Scientist: The target is a DNA-binding methylated-DNA--cysteine S-methyltransferase from Chytridiomycota incertae sedis, possibly a single domain of it: MAEYEDFRRKVLAAIRQIPEGKVTTYGHVAKLVGKPKHSRHVGAILRTLTRAEEGDVPWQRVINHRGRVSLRDPRDSVRRQAEILQAEGVEIHQDEWLQWTVSLRRHGWFPEARDIRL

The starting antibody Fv, numbered sequentially along each chain, is: VH: EVQLQQPGPVLVKPGASVRMSCKASGYNFTNAGYNWVKQSHGKSLEWIGIIAPQNGATKYNQKFKGKATLTVDTSSSTAYMELNSLTSEDSAVYYCTRIDFGTDAGVSLQYWGQGTSVTVSS VL: DVVLTQTPLSLPVNIGDQASISCKSTKSLLDSYGDNLLDWYLQKPGQSPQLLIYLASNRESGVPDRFSGSGSGTDFTLKISRVEAEDLGVYYCFQYIGTATFGSGTKLEIK

Folding the sequences together gives this model.
């Protein structure tokens, strides 16, 4: 319980540091906070953001390891995340299976844990 | 819960066209891709193509280019497939399937309609 | 085009037996992310196909743990540790490294 709240706080702190125009992966966020096997818990945290946190935390900048724009909430829109990223200067493509993708080579942000502040 | 409703059996004449529907219900229609699959009488399955309702983009199996046309109507949450210039070789069961976009499951055919049987008879 | 060859085409079993179904691809199904783009589907008599295994080894939600998928590259196996009556039907492998294709099917039936 206290351990989960500490993990959640660190995850959100890491995500707040993703620069505009960049993206990172759920797995890399988990690695940054010292829990590299907990990428699914990062996704769960993003699905439970409060309205205040949605305005503060750049949740749109977290995508999956295949570079695919990922649903934060199954009732939300993949298009909405893509549009926000495009407004930030992130190039969005549609892959051969018609899913929205971002080039992790061009737009990826993968710092070491020592390079961010939690 | 995602459900895909397809019409019952259809009898058509050679040379005609048929348009079949796939009405989706459940969560967001536009967060998905809709595939069509042909199953010849109790035999092989053949992937026909996929359409994305977001922008109408399509991808076809080369075998079905010119035979099948995929469209969507977002206002009714319905995907359509039209088959033209029908011959007896087009007699089959046609399934619609749905892939949820934005998941880590790849492009697996997660949800299936019950299929529409098309019989082409002179 | 990628051809999927399933063996056997017919697999008679007794309830409680282990069953093993092979799928061989003419092309590697391993993508640049390290995923094998191969699924397994079951079509029970009179029903639509249903997804069992995705990305070679992941069970779809609600699929019993007696089903397991394994393999990589060109050679894949579906195993059922203890066959139940509800497992009877036709099993298909499916690949989507390029244009999607299905295997020829393996009918699991009672001896």
């Amino acid at each position: 319980m206290a351990e989960y709240e500490d993990f959640r706080r660190k995850v959100l702190a890491a995500i707040r540091q993703i620069p505009e125009g960049k993206v990172t992966t759920y797995g890399h966020v988990a690695k940054l906070v010292g829990k590299p096997k907990h990428s699914r818990h990062v996704g769960a945290i993003l699905r439970t953001l409060t309205r205040a946190e949605e305005g503060d935390v750049p949740w749109q900048r977290v995508i999956n390891h295949r570079g695919r724009v990922s649903l934060r909430d199954p009732r939300d829109s993949v298009r909405r995340q893509a549009e926000i990223l495009q407004a930030e200067g992130v190039e969005i493509h549609q892959d051969e299976w018609l899913q929205w993708t971002v080039s992790l080579r061009r737009h990826g942000w993968f710092p070491e844990a020592r390079d961010i502040r939690l | 819960e995602v459900q895909l409703q397809q019409p019952g059996p259809v009898l058509v004449k050679p040379g005609a066209s048929v348009r079949m529907s796939c009405k989706a219900s459940g969560y967001n229609f536009t967060n998905a891709g809709y595939n069509w699959v042909k199953q010849s009488h109790g035999k092989s399955l053949e992937w026909i193509g996929i359409i994305a309702p977001q922008n109408g983009a399509t991808k076809y199996n080369q075998k079905f280019k010119g035979k099948a046309t995929l469209t969507v109507d977002t206002s009714s949450s319905t995907a359509y497939m039209e088959l033209n210039s029908l011959t007896s070789e087009d007699s089959a069961v046609y399934y619609c399937t749905r892939i949820d976009f934005g998941t880590d499951a790849g492009v697996s055919l997660q949800y299936w309609g019950q299929g529409t049987s098309v019989t082409v008879s002179s | 085009d990628v051809v999927l060859t399933q063996t056997p085409l017919s697999l008679p079993v007794n309830i409680g037996d282990q069953a093993s179904i092979s799928c061989k691809s003419t092309k590697s199904l391993l993508d640049s992310y390290g995923d094998n783009l191969l699924d397994w589907y079951l079509q029970k008599p009179g029903q639509s196909p249903q997804l069992l295994i995705y990305l070679a080894s992941n069970r779809e939600s609600g699929v019993p743990d007696r089903f397991s998928g394994s393999g990589s590259g060109t050679d894949f196996t579906l195993k059922i540790s203890r066959v139940e009556a509800e497992d009877l039907g036709v099993y298909y492998c499916f690949q989507y490294i390029g244009t999607a294709t299905f295997g020829s099917g393996t009918k699991l039936e009672i001896k």

Colleague: All structures and outcomes here come from prediction rather than from measurement.

Scientist: The first step is light D35->R, in CDR-L1. Is it predicted to bind worse than the starting baseline?

Colleague: Yes, worse. Light D35 forms a salt bridge with target R66, while the variant cannot be placed reliably. Putting one arginine opposite another probably turns attraction into repulsion.

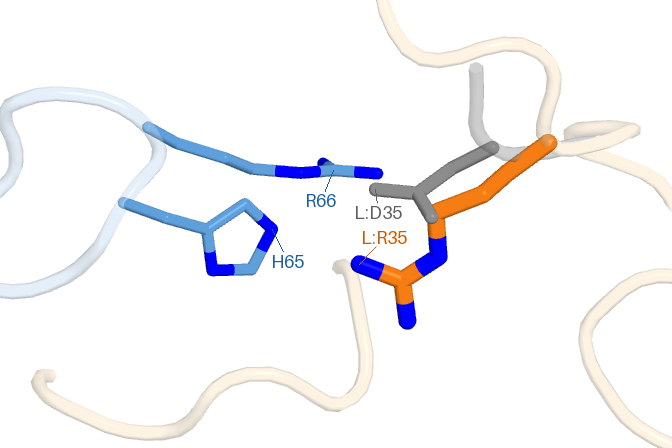
Light D35->R near target H65 and R66, with the old side chain gray, the new one orange and target residues blue. These views use one predicted model apiece and draw its polar contacts as dashes; the text goes by what most predictions agree on, which may be fewer bonds.

Scientist: Do heavy N31->K, heavy T58->R and light D31->Y together enhance predicted affinity?

Colleague: No, it is greatly diminished, and no dependable pose emerges. In the baseline, heavy N31 hydrogen-bonds to the backbone of target D76 and V78, heavy T58 grazes target L98, and light D31 pairs with target R66. Adding positive charge and removing an acid may suit this arginine-rich site poorly, but no single substitution can be blamed.

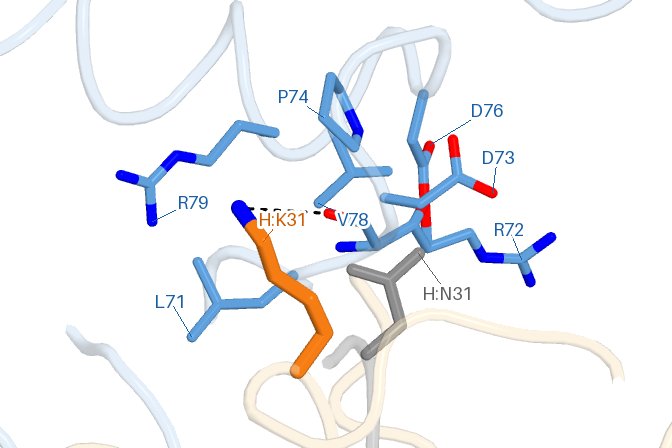
Heavy N31->K near target L71, D76, V78 and R79.

Scientist: Predicted gain, loss or no change from light Y33->L?

Colleague: No real change, so tyrosine stays. It lies against target H65 and R66 and hydrogen-bonds to the R66 backbone. Leucine keeps only the packing against R66, which suggests the hydrogen bond is dispensable.

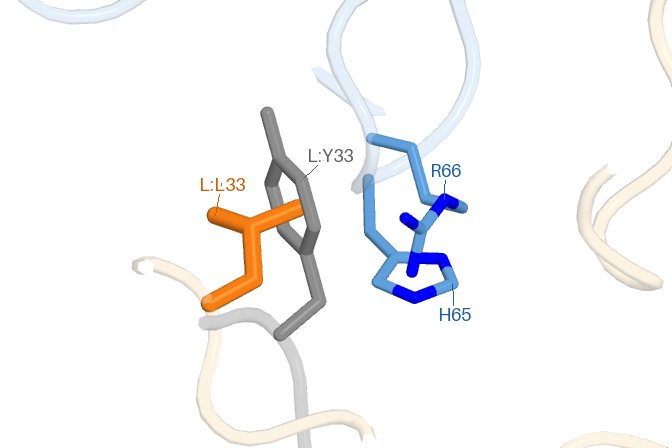
Light Y33->L beside target H65 and R66.

Scientist: How would you characterise the modelled outcome of heavy Q54->L with heavy G102->L?

Colleague: Binding is about unchanged, and neither is kept. In CDR-H2, L54 trades hydrogen bonds with target R79 and W100 for packing against both. In CDR-H3, L102 meets target P74 but loses glycine's backbone bonds to target L71 and Q99. Gains and losses may cancel.

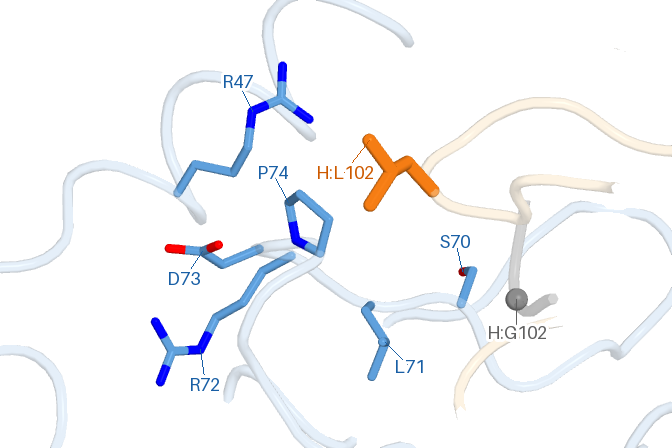
Heavy G102->L near target S70, L71 and P74, with the old binder laid onto the new pose.

Scientist: Is the variant with heavy T30->E and heavy N55->D expected to bind worse?

Colleague: No, better, and it becomes the baseline. Heavy T30, in CDR-H1, has no consistent contact, whereas E30 just reaches target R79. Heavy D55 keeps asparagine's hydrogen bond to target Q94. Extra negative charge plausibly complements the basic surface, though the two contributions cannot be separated.

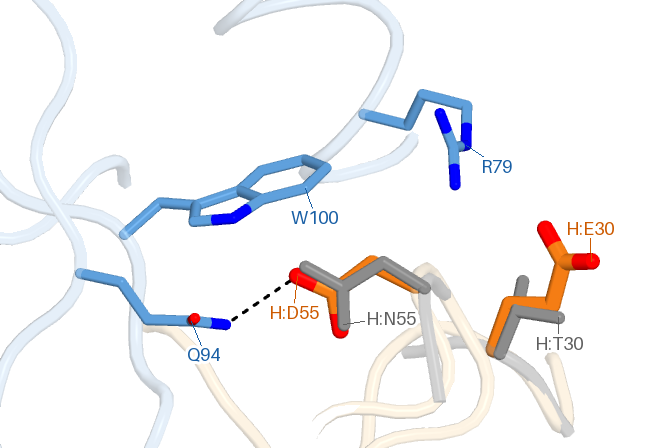
Heavy N55->D and T30->E with target R79, Q94 and W100.

Scientist: Does heavy I50->M with light G98->Y enhance computed affinity?

Colleague: No, it is diminished. Heavy M50 rests against target W97 and L98 just as isoleucine does. Light G98 brushes target W97, while tyrosine there finds no lasting partner. Heavy G102 also switches its backbone bond from target Q99 to L71. These contacts do not clearly explain the decline.

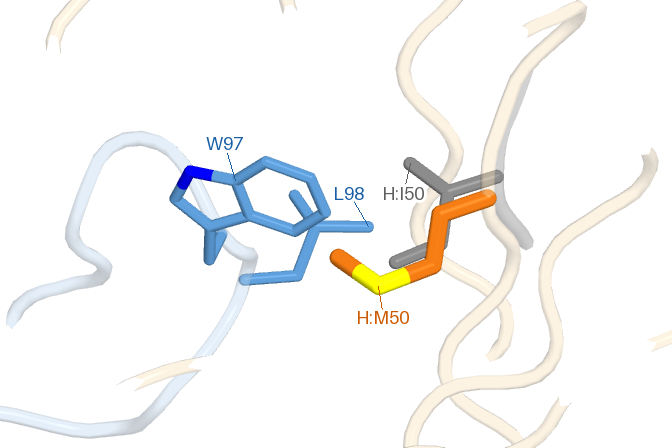
Heavy I50->M beside target W97 and L98.

Scientist: Heavy N35->R with heavy G106->D: gain, loss or no change in the predictions?

Colleague: Loss. Heavy G106 has a backbone bond to target R68, whereas aspartate makes a salt bridge there and hydrogen-bonds to target N64 and Q99. However, heavy D104 loses target N64, and heavy F101 loses target L98. Heavy R35, like asparagine, only skims target W97. The new bonds may not repay the disturbance to CDR-H3, or the bulky arginine may be the problem.

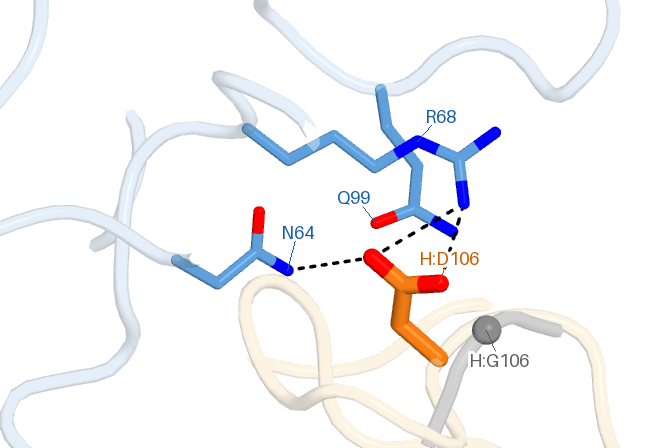
Heavy G106->D with target N64, R68 and Q99, with the old binder laid onto the new pose.

Scientist: What is the predicted outcome of heavy N31->L with light L55->H?

Colleague: Impaired binding. Heavy N31 nestles against target L71, S77 and V78 and hydrogen-bonds to the V78 backbone. Leucine has no side-chain amide and retains only faint contact with V78. Light H55, in CDR-L2, adds a slight touch on target R66. Losing asparagine's fit is the likelier cause, though it is not isolated.

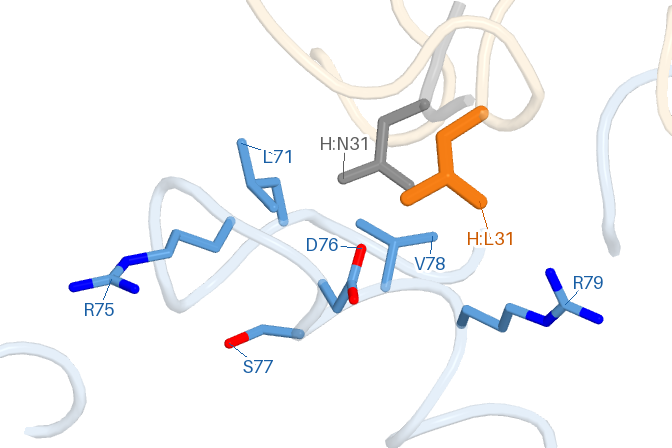
Heavy N31->L near target L71, D76, S77 and V78.

Scientist: Is the combination of heavy A52->E, light D31->L and light Y33->K predicted to bind worse?

Colleague: Yes, far worse, with no trustworthy pose. In the baseline, heavy A52 sits against target L98, and light D31 and Y33 hold target R66. The substitutions put a charge at a hydrophobic contact, remove a salt-bridge partner and bring lysine near arginine. Any of these could hurt.

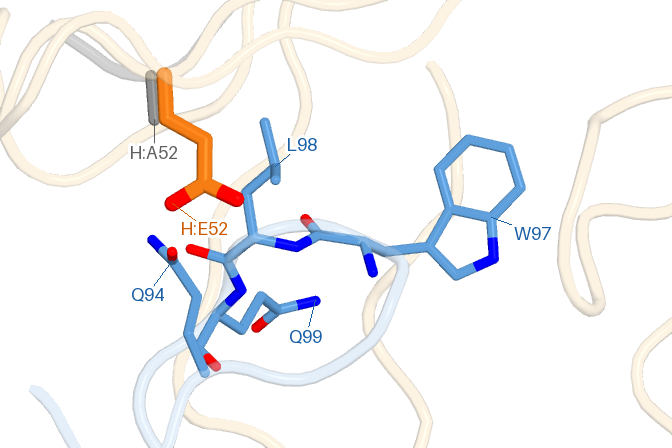
Heavy A52->E near target Q94, W97, L98 and Q99, with the variant laid onto the earlier design's pose.

Scientist: Does light Y33->W show enhanced affinity in the model?

Colleague: No, diminished. Tryptophan still leans on target R66 but loses the bond to its backbone. Leucine loses that bond without a penalty, so the larger ring may be the cause. Contacts shift elsewhere too, with heavy N31 leaving target L71.

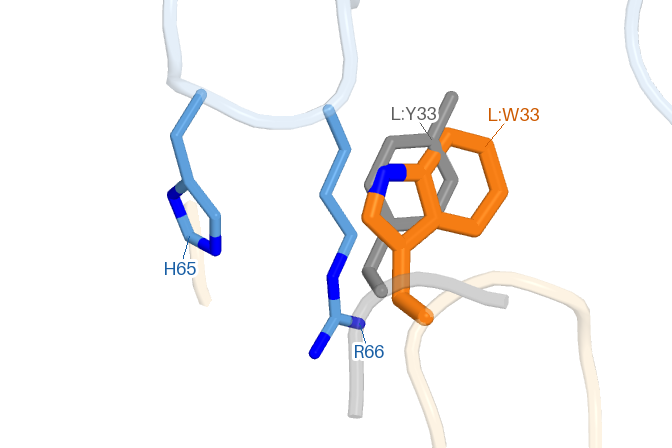
Light Y33->W beside target H65 and R66.

Scientist: Do you expect gain, loss or no change from light D31->H with light Y96->F?

Colleague: Loss. Light H31 gives up the salt bridge with target R66 and contacts target E96 and W97 instead. Light F96, in CDR-L3, keeps tyrosine's packing against W97 and adds a backbone hydrogen bond to it. But heavy W47, heavy I50 and light A100 all lose that tryptophan. The missing bridge and the rearranged pocket could both contribute.

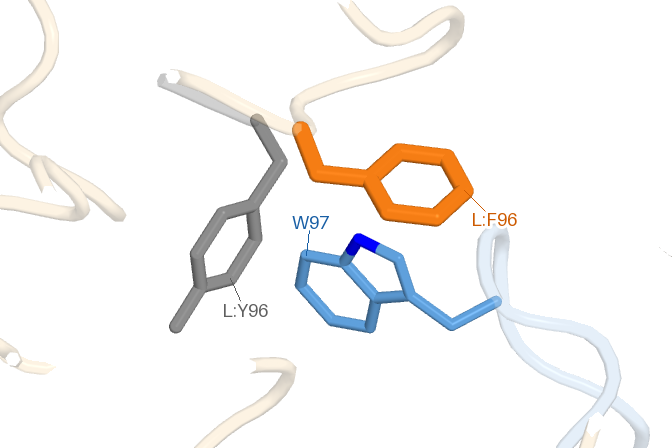
Light Y96->F beside target W97.

Scientist: How would you characterise the computed outcome of heavy Q54->I?

Colleague: Improved binding, making this the baseline. Glutamine lies against target W100, with a backbone hydrogen bond to target R79. Isoleucine keeps both and adds packing against target V78 and R79. A branched hydrophobic side chain seems to suit this patch. The earlier leucine lacks that backbone bond, but comes with a second substitution, so it is no clean comparison.

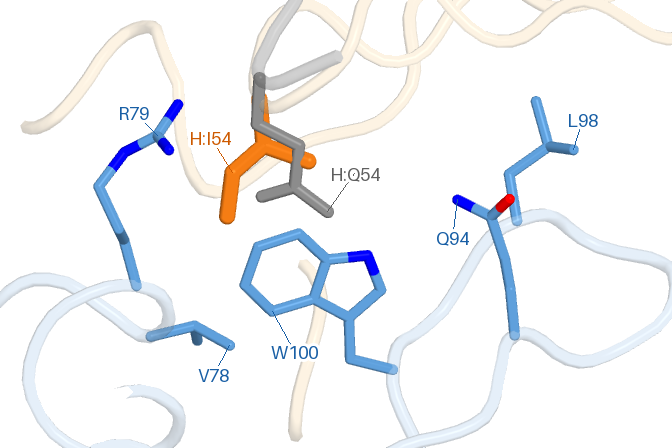
Heavy Q54->I among target V78, R79, L98 and W100.

Scientist: Are heavy I99->T, heavy S108->A and light I97->D together expected to bind worse?

Colleague: No, better, and all three carry forward. None of the new residues contacts the target consistently, and of the old ones only light I97 grazes target E96. Elsewhere, heavy G106 and light D35 gain hydrogen bonds to target Q99 and H65 respectively, while heavy D104 and light Y33 lose theirs and heavy I50 leaves target W97. The effect may be indirect, but the contacts do not settle it.

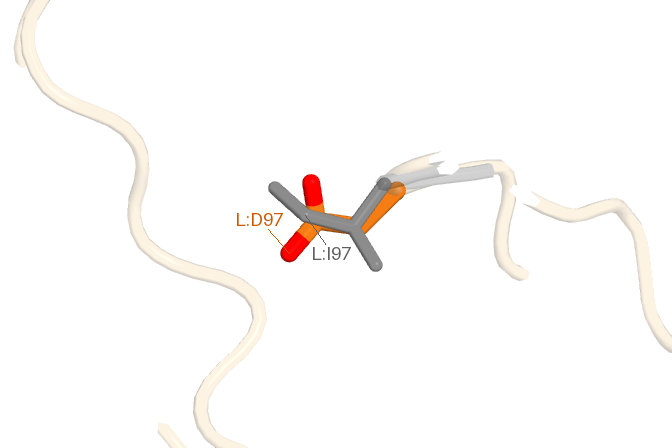
Light I97->D, with no target residue close enough to be drawn.

Scientist: Does heavy G102->S with light D35->S enhance predicted affinity?

Colleague: No, it is diminished. Heavy S102 loses glycine's backbone bond with target L71 and only brushes that loop. Light S35 loses the bond to target H65 and holds target R66 by a hydrogen bond in place of a salt bridge. Either change could weaken the interface.

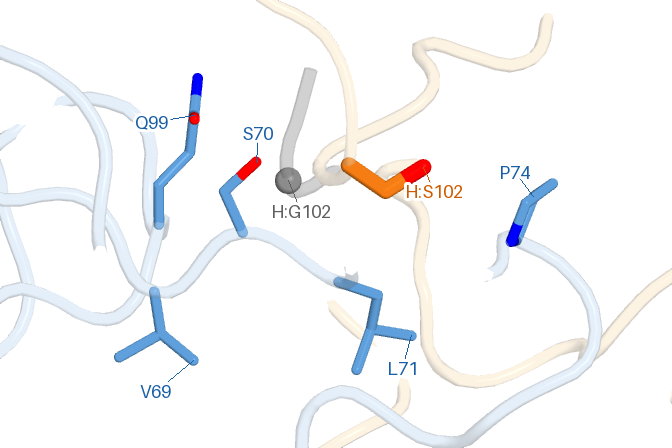
Heavy G102->S near target S70, L71 and P74.

Scientist: Which design comes out best overall?

Colleague: The one carrying heavy T30->E, Q54->I, N55->D, I99->T and S108->A with light I97->D. It is predicted to bind far better than the start, with a confidently modelled interface: VH: EVQLQQPGPVLVKPGASVRMSCKASGYNFENAGYNWVKQSHGKSLEWIGIIAPIDGATKYNQKFKGKATLTVDTSSSTAYMELNSLTSEDSAVYYCTRTDFGTDAGVALQYWGQGTSVTVSS VL: DVVLTQTPLSLPVNIGDQASISCKSTKSLLDSYGDNLLDWYLQKPGQSPQLLIYLASNRESGVPDRFSGSGSGTDFTLKISRVEAEDLGVYYCFQYDGTATFGSGTKLEIK

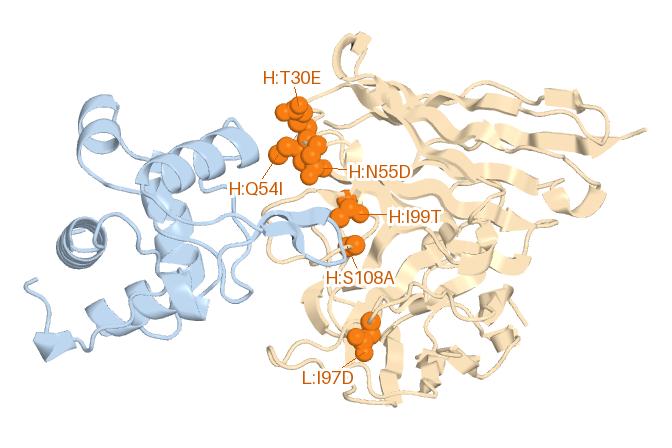
The whole final complex, with the target pale blue, the binder pale orange and side chains that differ from the start as orange spheres.

Scientist: So what does this target want from a binder?

Colleague: The predictions favor acids facing its arginines: light D31 and D35 at target R66, and heavy E30, which ends up forming a salt bridge with target R79. They favor hydrophobic and aromatic cover for target W97, from heavy W47 and V107 and light Y96 and A100, and for target L98, from heavy I50, A52, A57 and F101. Isoleucine suits heavy 54, against target V78, R79 and W100, while light 33 accepts tyrosine or leucine. The favored design also keeps hydrogen bonds from heavy N31 to the target backbone, heavy D55 to target Q94, and heavy G102 and G106 to target L71 and Q99.

The clearest things to avoid are arginine at light 35 and tryptophan at light 33. Replacing heavy N31 or light D31, or putting a charge at heavy 52, also fares badly in the predictions, though that evidence comes only from combined substitutions.